# Mutating a minibinder against a Clostridium TerD domain-containing protein

The target is a TerD domain-containing protein from Clostridium.

Target sequence: MKLKRGQKVSLNIDEKKLSKLVVALDWDINYSGSHEFDLDTSVFMVDFNKNTAEDRFIFYGNPRDKENSVVLGEDFNLVLKEYYDERIMIDLDLVPKEIEKLAITVTIYDGEKRGENFCHISNGVLRIIDSHGKNEIFSYEFNEGLRLETAVVVAEIYRYNKEWKINPVGNGFKGGLQALCKNYGIKTQ

Starting binder sequence: SETARELEFLLSEYLRAAEAGDEEAMDFLFGAIFEIMFDYIMKHGKLVNKELAERIAKELAKFRR

Here is the predicted structure of the unmutated complex.
């Protein structure tokens, strides 16, 4: 099912709770001069006070939480490596009860220093895939309307009435990862 | 490990189904393999066996849609 920006849907599909899922991300880079144009995926595990503890920020340098509820990285799901640019494995049943939502984000590494932004990206798609690795449940095209931004909140998976829902957000930020960290209340010294 | 042996068996069954052109069995075995690998990673925080996982990924990719 193709979702629109702001279209909030339940992860209880046909009265079945979708708890084990893969978030797959894909894009094309329209940048003629370099394979160095890098996008990074991150997940902010945000609590009900709108803060993200440092160990709840999931990125290449901290690729999974201690409960293994969110696992980032191509090395962990090699079966889908050939199909998608990035994959995030999530088990919603393992997400601690103090976590309200999972914010799925994409950043352009050093984009502001290098003059690289979402004008150079096309066909950005987030997909929700079931635990069998083949059935696409939802899709969202996330790069429409992005231009000079260097970070985007692609979607948020959040608690609502004791169930999980997804919201395609599509909010772009200048300032890359640092802007996202500020937006999601990462406590820094 | 027991999980590694199970995955090796399921991969051999997948390859047999592929030789027979049995797409329904291939789809079932793909899903079974994927779910076992998914569950192992989520429980243990690592691959069951990197060489085996890479072999599985390469073989399954040959028949992708």
């Amino acid at each position: 099912m193709k979702l629109k920006r702001g279209q909030k849907v339940s992860l209880n599909i046909d009265e079945k709770k979708l708890s084990k899922l893969v978030v797959a991300l894909d894009w094309d880079i329209n940048y003629s001069g370099s394979h160095e144009f890098d996008l990074d995926t991150s997940v902010f595990m945000v609590d009900f006070n709108k803060n993200t503890a440092e160990d709840r920020f999931i990125f290449y340098g901290n690729p999974r939480d201690k409960e293994n509820s969110v696992v980032l990285g191509e090395d962990f799901n090699l079966v889908l490596k050939e199909y998608y640019d990035e994959r995030i494995m999530i088990d919603l049943d393992l997400v601690p009860k103090e976590i309200e939502k999972l914010a799925i984000t994409v950043t352009i590494y050093d984009g502001e220093k290098r003059g690289e932004n979402f004008c150079h990206i096309s066909n950005g798609v987030l997909r929700i895939i079931d635990s069998h690795g083949k059935n696409e449940i939802f899709s969202y095209e996330f790069n429409e309307g992005l231009r000079l931004e260097t970070a985007v909140v692609v979607a948020e998976i959040y608690r609502y009435n004791k169930e999980w829902k997804i919201n395609p957000v599509g909010n772009g930020f200048k300032g890359g990862l640092q802007a996202l960290c500020k937006n999601y209340g990462i406590k820094t010294q | 490990s027991e999980t590694a042996r199970e995955l090796e068996f399921l991969l051999s069954e997948y390859l047999r189904a592929a030789e027979a052109g049995d797409e329904e069995a291939m789809d079932f075995l793909f899903g079974a393999i994927f779910e076992i690998m998914f569950d192992y990673i989520m429980k243990h925080g690592k691959l069951v066996n990197k060489e085996l996982a890479e072999r599985i990924a390469k073989e399954l990719a040959k028949f992708r849609r």

Every structure and change in binding described here is a computed prediction, not a measurement.

## 1. p.Arg64Lys

Predicted affinity for the p.Arg64Lys variant goes up. In the binder's C-terminal loop, Arg64 rests against target Tyr83. Lysine keeps that contact, adds packing against target Glu82 and donates a hydrogen bond to its backbone. Both side chains are positive, so the gain probably reflects reach and shape more than charge. This variant becomes the parent, the design on which new mutations are made.

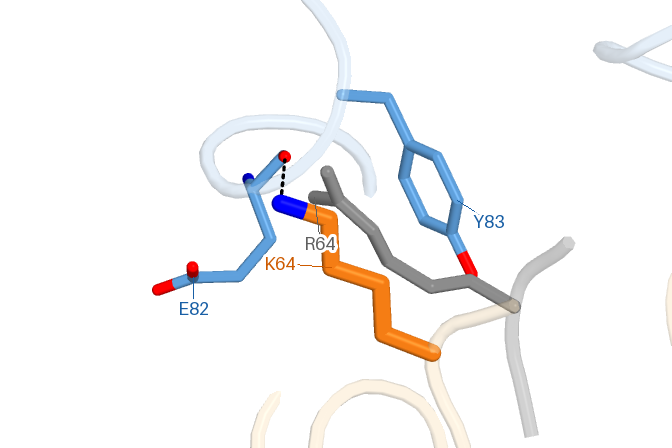
The p.Arg64Lys site, with the old side chain in gray, the new one in orange, and target Glu82 and Tyr83 in blue. The close-ups each come from a single predicted structure, whose polar contacts are dashed; the description keeps to bonds found in a majority of the models.

## 2. p.Phe34Leu

Modelled binding after p.Phe34Leu is far worse than that of the parent. On binder helix 2, Phe34 lies among target Val22, Phe76, Val79, Leu80 and the Ser131 to Gly133 loop. With leucine, the binder cannot be placed reliably. Leucine is also hydrophobic, which suggests that this patch needs the broad, flat ring. Phe34 stays.

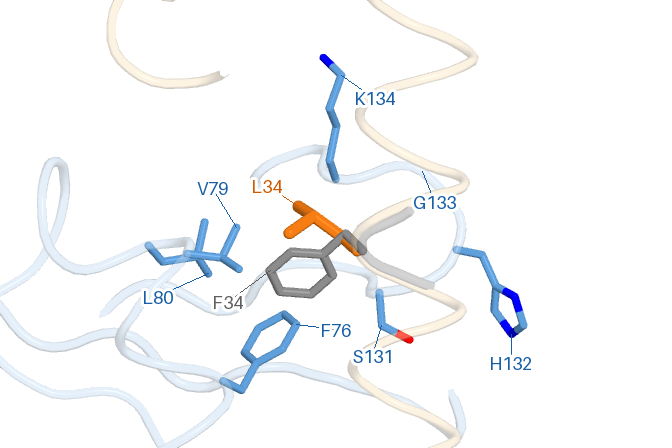
The p.Phe34Leu site with target Phe76, Val79, Leu80 and Ser131 to Lys134.

## 3. p.Leu60Ile

Bearing p.Leu60Ile, the binder is predicted to bind less strongly. Leu60, on binder helix 3, only grazes target Tyr83, yet isoleucine leaves the arrangement of the complex uncertain. So faint a contact does not explain the drop. The parent stands.

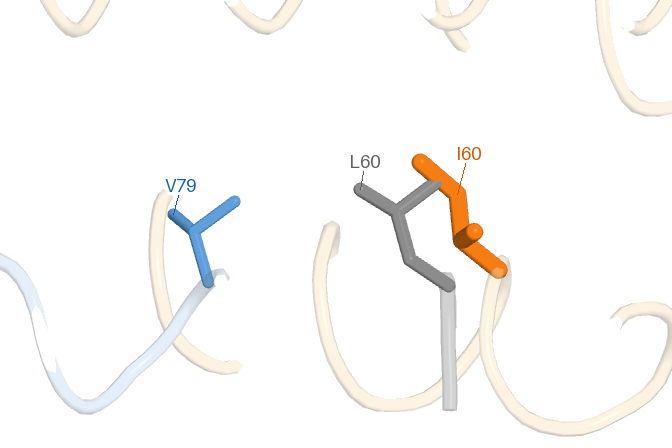
The p.Leu60Ile site with target Val79.

## 4. p.Ala4Glu/p.Glu35Arg

With p.Ala4Glu/p.Glu35Arg, computed binding improves over the parent. Position 4, on binder helix 1, has no lasting target contact before or after. On helix 2, Glu35 touches and hydrogen bonds to target His132, whereas Arg35 does both with target Ser131. Binder Phe30 also picks up target Val79. The long arginine may suit this loop better, though the two mutations are not separated. Both are carried forward.

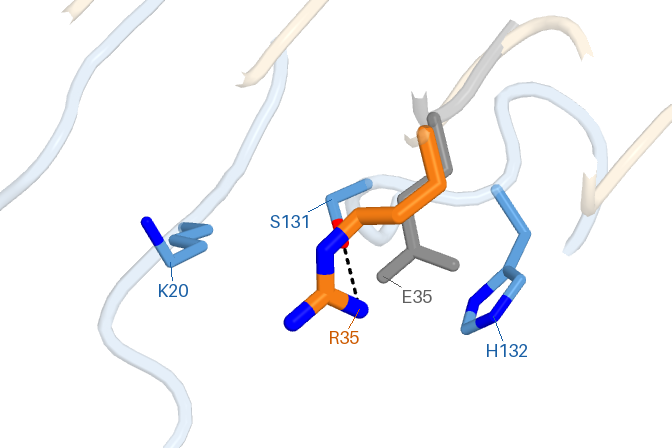
The p.Glu35Arg site with target Lys20, Ser131 and His132.

## 5. p.Ala53Glu

Predicted affinity for the p.Ala53Glu variant stays about the same. Either residue at this helix 3 position merely brushes target Leu78, so the new charge can probably stay in water. Binder Phe34 gains a contact with target Asn77 to no clear effect, and the parent is retained.

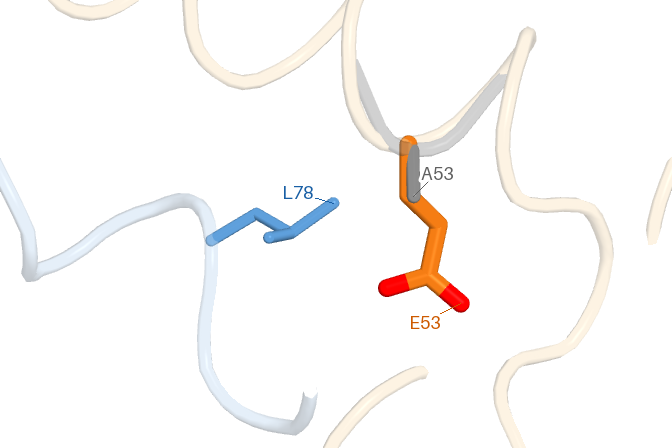
The p.Ala53Glu site with target Leu78.

## 6. p.Gly31Glu/p.Phe34Leu/p.Lys46Ile/p.Lys64Phe

Binding after p.Gly31Glu/p.Phe34Leu/p.Lys46Ile/p.Lys64Phe is expected to be far worse than the parent's, and no dependable complex emerges. Binder Gly31 and Lys46 only skim target His132 and Phe76, respectively. The other mutations remove the Phe34 ring and the Lys64 amine that bonds to the backbone of target Glu82. Given step 2, p.Phe34Leu could be enough to cause the loss, but the rest may contribute. None is kept.

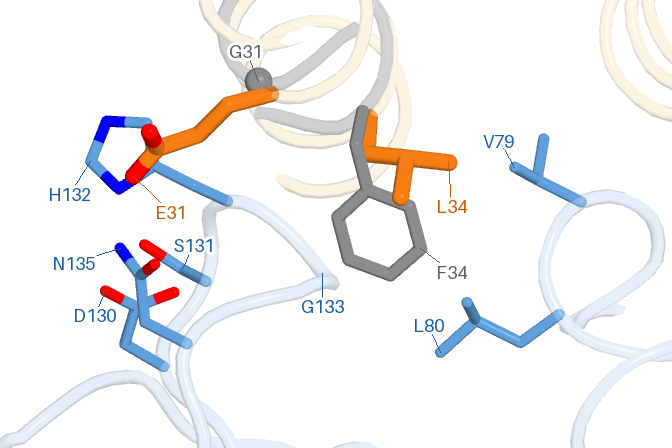
The p.Phe34Leu/p.Gly31Glu sites, laid onto the earlier design's pose, with target Val79, Leu80, Asp130 to Gly133 and Asn135.

## 7. p.Met37Gln/p.Met42Ile/p.Lys43Glu/p.Lys46Leu

Bearing p.Met37Gln/p.Met42Ile/p.Lys43Glu/p.Lys46Leu, the binder is predicted to bind much less strongly. On the parent's helix 2, Met37 covers target Val79, and Met42 spans target Ser69, Val71 and Met89 to Asp91. The two binder lysines are peripheral. The variant has no trustworthy placement to inspect, but polar glutamine and short, branched isoleucine may be poor substitutes for flexible, hydrophobic methionines. No single mutation can be blamed, and the set is dropped.

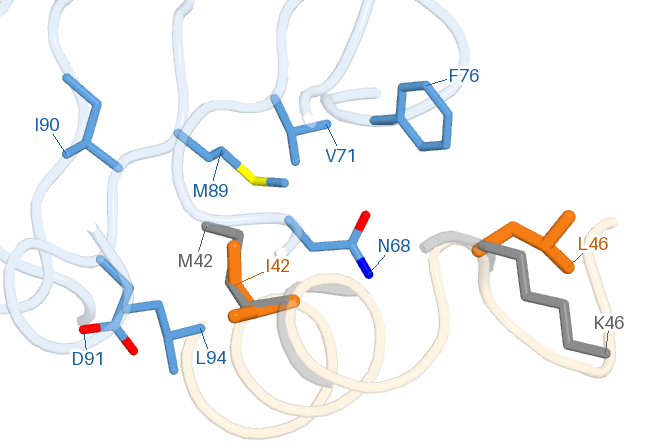
The p.Met42Ile/p.Lys46Leu sites, laid onto the earlier design's pose, with target residues including Val71, Phe76 and Met89 to Asp91.

## 8. p.Phe63Arg

With p.Phe63Arg, modelled binding deteriorates. Neither residue holds a contact with the target from this spot in the binder's terminal loop. Elsewhere, binder Asp27 trades its salt bridge with target Lys134 for a backbone hydrogen bond. That exchange may outweigh new packing of binder Phe34 and Arg35 against target Phe76 and His132, but the link is indirect. The parent is unchanged.

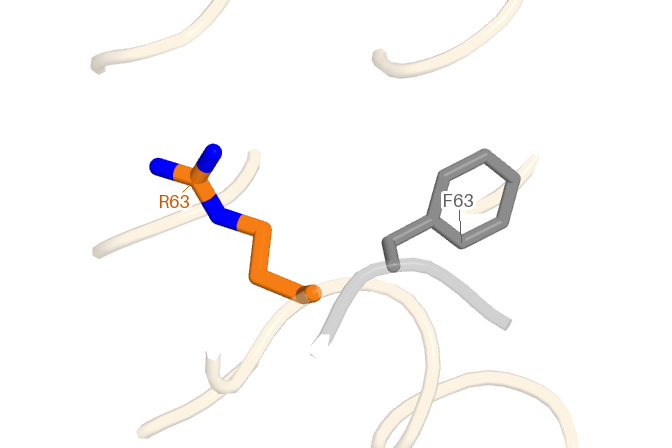
The p.Phe63Arg site, with no target residue close enough to draw.

## 9. p.Leu60Ile

Predicted affinity for p.Leu60Ile on the current parent goes down. Here binder Leu60 leans on target Val79, and isoleucine fails to hold that contact. Neighboring binder Ala61 also loses target Glu82. Isoleucine branches closer to the backbone, which may fit poorly with the terminal loop as it is arranged in this parent. The variant is set aside.

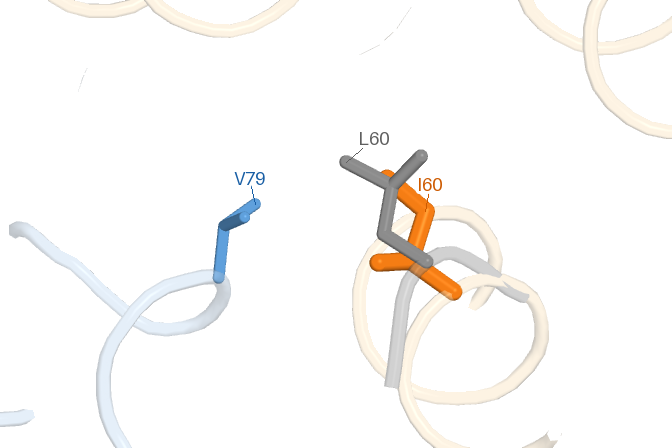
The p.Leu60Ile site with target Val79.

## 10. p.Ala18Arg

Computed binding after p.Ala18Arg is worse than the parent's. This helix 1 position has no stable target contact with either residue. Binder Lys64 loses its hydrogen bond to target Glu82, while the backbone of binder Leu60 gains one to target Tyr83 and binder Arg35 meets target His132. These mixed shifts offer no clear explanation, and the parent stands.

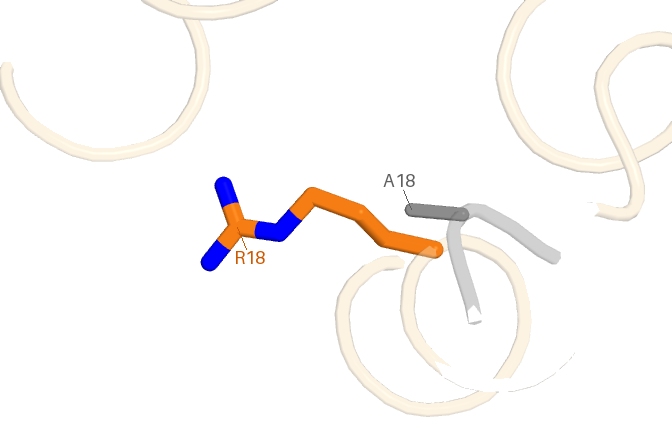
The p.Ala18Arg site, with no target residue close enough to draw.

## 11. p.Ala18Arg/p.Ala53Glu/p.Ala61Gly/p.Phe63Arg

Bearing p.Ala18Arg/p.Ala53Glu/p.Ala61Gly/p.Phe63Arg, the binder is predicted to bind more strongly, and all four mutations enter the parent. Binder Arg18 remains off the interface, and Glu53 just grazes target Leu78. In the terminal loop, Ala61's packing against target Glu82 gives way to light contacts of Gly61 with target Val79, Glu82 and Tyr83, while Arg63 brushes that same Glu82. The hydrogen bonds of binder Leu60 and Lys64 shift as in step 10.

Tried singly, three of these mutations are neutral or harmful. Glycine may let the loop adopt a more suitable shape, but it is never tested alone, so the gain belongs to the combination.

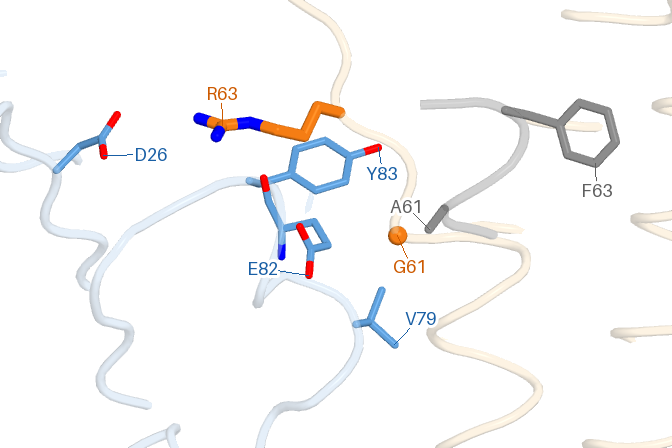
The p.Ala61Gly/p.Phe63Arg sites with target Asp26, Val79, Glu82 and Tyr83.

## 12. p.Leu15Ile

With p.Leu15Ile, expected binding deteriorates versus the parent. Neither side chain engages the target from helix 1, and a new contact between binder Leu47 and target Leu78 does not explain a loss. An effect on the binder's own fold is possible. Leu15 stays.

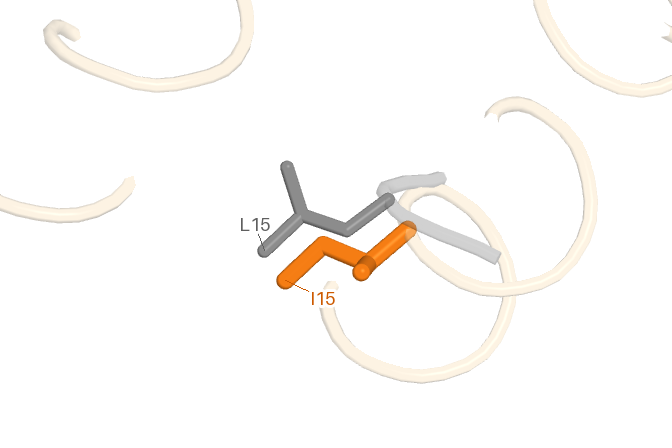
The p.Leu15Ile site, with no target residue close enough to draw.

## 13. p.Leu60Ile

Predicted affinity for p.Leu60Ile on the current parent goes up. Binder Leu60 offers a backbone hydrogen bond to target Tyr83, whereas Ile60 makes hydrophobic contact with target Val79. Binder Lys62 adds a backbone-to-backbone hydrogen bond with that valine, and binder Leu47 settles against target Leu78. The contrast with steps 3 and 9 suggests that the step 11 mutations, perhaps those in the adjacent loop, change which shape fits here. Ile60 is carried forward.

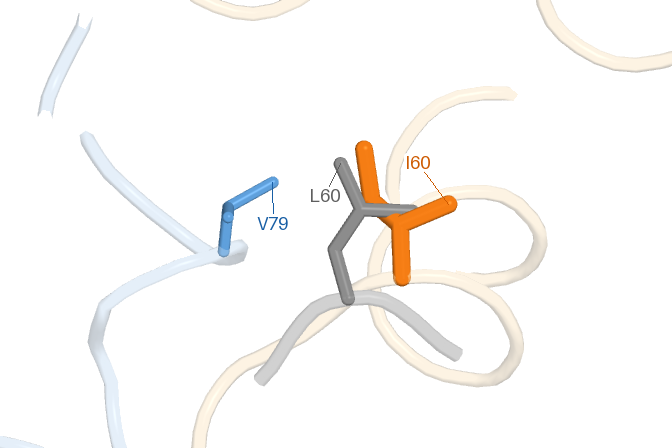
The p.Leu60Ile site with target Val79.

## 14. p.Thr3Val/p.His44Asn

Modelled binding after p.Thr3Val/p.His44Asn is roughly on par with the parent's. Binder position 3 stays off the interface, and position 44, at the end of helix 2, skims target Asn68 with either residue. Added packing between binder Asp27 and target Lys134 brings no evident benefit, and neither mutation is kept.

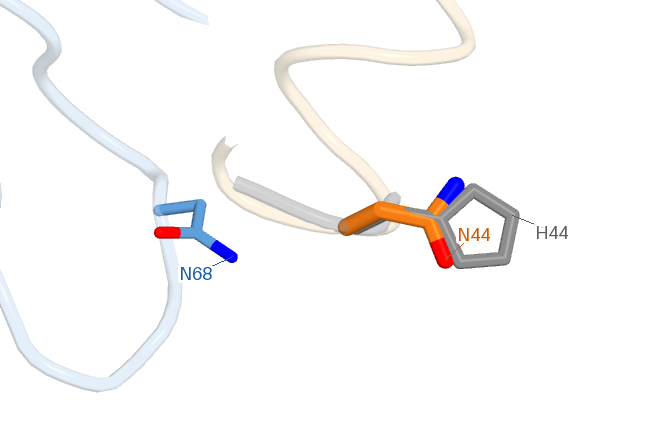
The p.His44Asn site with target Asn68.

## 15. p.His44Asn

Bearing p.His44Asn alone, the binder has essentially unchanged predicted strength. Its contact with target Asn68 remains marginal, which probably explains why either polar side chain serves. A salt bridge appears between binder Arg63 and target Glu82 without shifting the result. His44 stays.

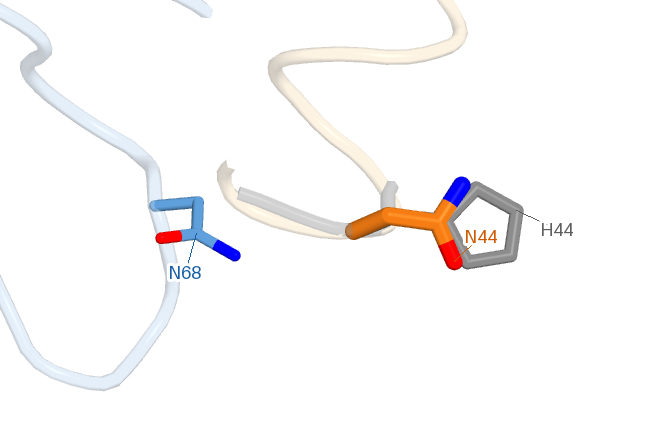
The p.His44Asn site with target Asn68.

## 16. p.Lys43Leu/p.Lys64Gly

With p.Lys43Leu/p.Lys64Gly, computed binding deteriorates sharply. Binder position 43 only brushes target Asn68 either way. Binder Lys64, however, now forms a salt bridge with target Asp26, pairs its backbone with target Glu82 and rests on target Tyr83. Glycine leaves just faint contacts with target Tyr84 and Gly133.

Binder Ile60 and Lys62 also let go of target Val79, and binder Arg63 moves near the like charge of target Lys134. The terminal loop seems to lose an anchor, although a contribution from p.Lys43Leu cannot be excluded. Both mutations are discarded.

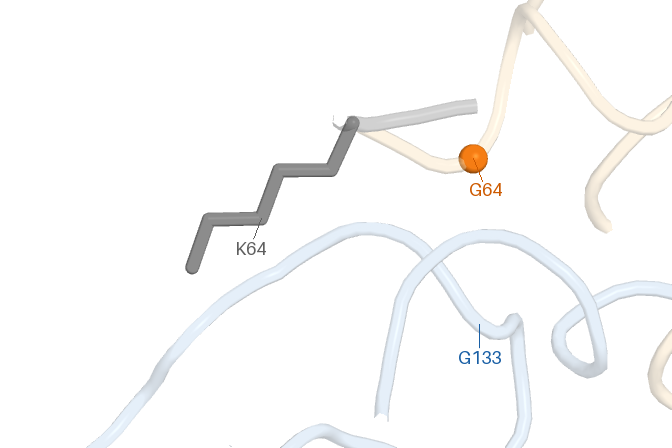
The p.Lys64Gly site, with the old binder laid onto the new pose and target Gly133 drawn.

## 17. p.Phe34Leu/p.Met42Tyr

Predicted affinity for the p.Phe34Leu/p.Met42Tyr variant falls steeply, leaving no reliable bound arrangement. The binder loses the wide footprint of Phe34, while a rigid ring replaces Met42 against target Val71 and Met89 to Asp91. Since p.Phe34Leu alone is so costly in step 2, this says little about tyrosine. The parent is retained.

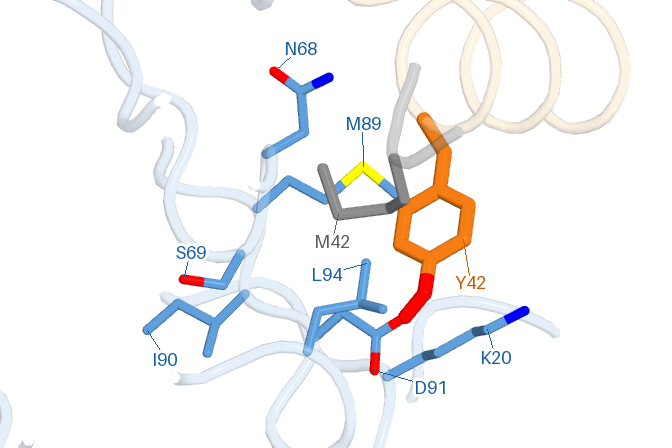
The p.Met42Tyr site with target Lys20, Asn68, Ser69, Met89 to Asp91 and Leu94.

## 18. p.Thr3Val

Expected binding after p.Thr3Val is about level with the parent's. The two side chains are similar in shape, and neither holds a target contact from helix 1, which fits the neutral result. Thr3 stays.

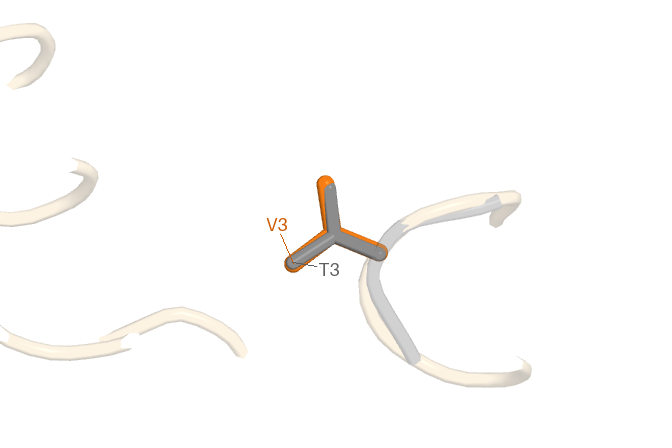
The p.Thr3Val site, with no target residue close enough to draw.

## The final design

The best design is that of step 13, with far better predicted binding than the start and a confidently modelled interface. It carries p.Ala4Glu/p.Ala18Arg/p.Glu35Arg/p.Ala53Glu/p.Leu60Ile/p.Ala61Gly/p.Phe63Arg/p.Arg64Lys.

Final binder sequence: SETERELEFLLSEYLRAREAGDEEAMDFLFGAIFRIMFDYIMKHGKLVNKELEERIAKEIGKRKR

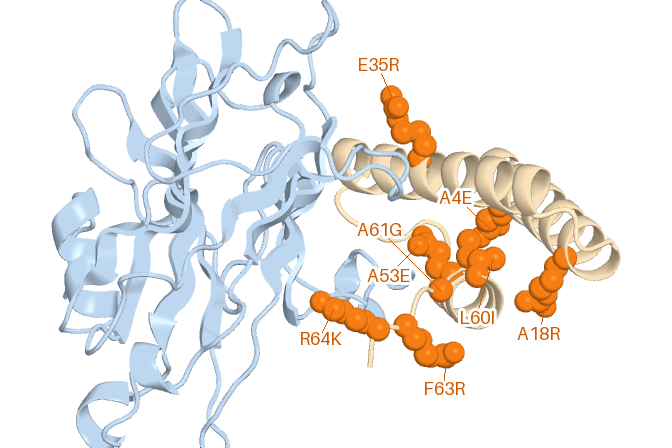
The whole final complex, with the target in pale blue, the binder in pale orange and the side chains that differ from the start as orange spheres.

## What this target wants from a binder

The predictions favor a hydrophobic face on binder helix 2, centered on an aromatic Phe34 between target Val22, Val79, Leu80 and the Ser131 to Gly133 loop. Binder Phe30, Met37, Phe38, Ile41 and Met42 extend that face, though none is tested alone. Charged residues line its edge: binder Asp27 and Asp39 pair with target Lys134 and Lys20, and binder Arg35 hydrogen bonds to target Ser131.

They also favor a positive terminal loop along the target's acidic patch. Binder Lys64 engages target Asp26, Glu82 and Tyr83, and binder Arg65 pairs with target Asp28. Binder position 60 suits a hydrophobic side chain that reaches target Val79, with isoleucine preferred only after the set of mutations that includes Gly61 and Arg63.

The predictions argue against leucine at binder position 34, and against the tested combinations that remove the helix 2 methionines or Lys64. Positions away from the interface are not automatically free to change, and a mutation's effect in one parent may reverse in another.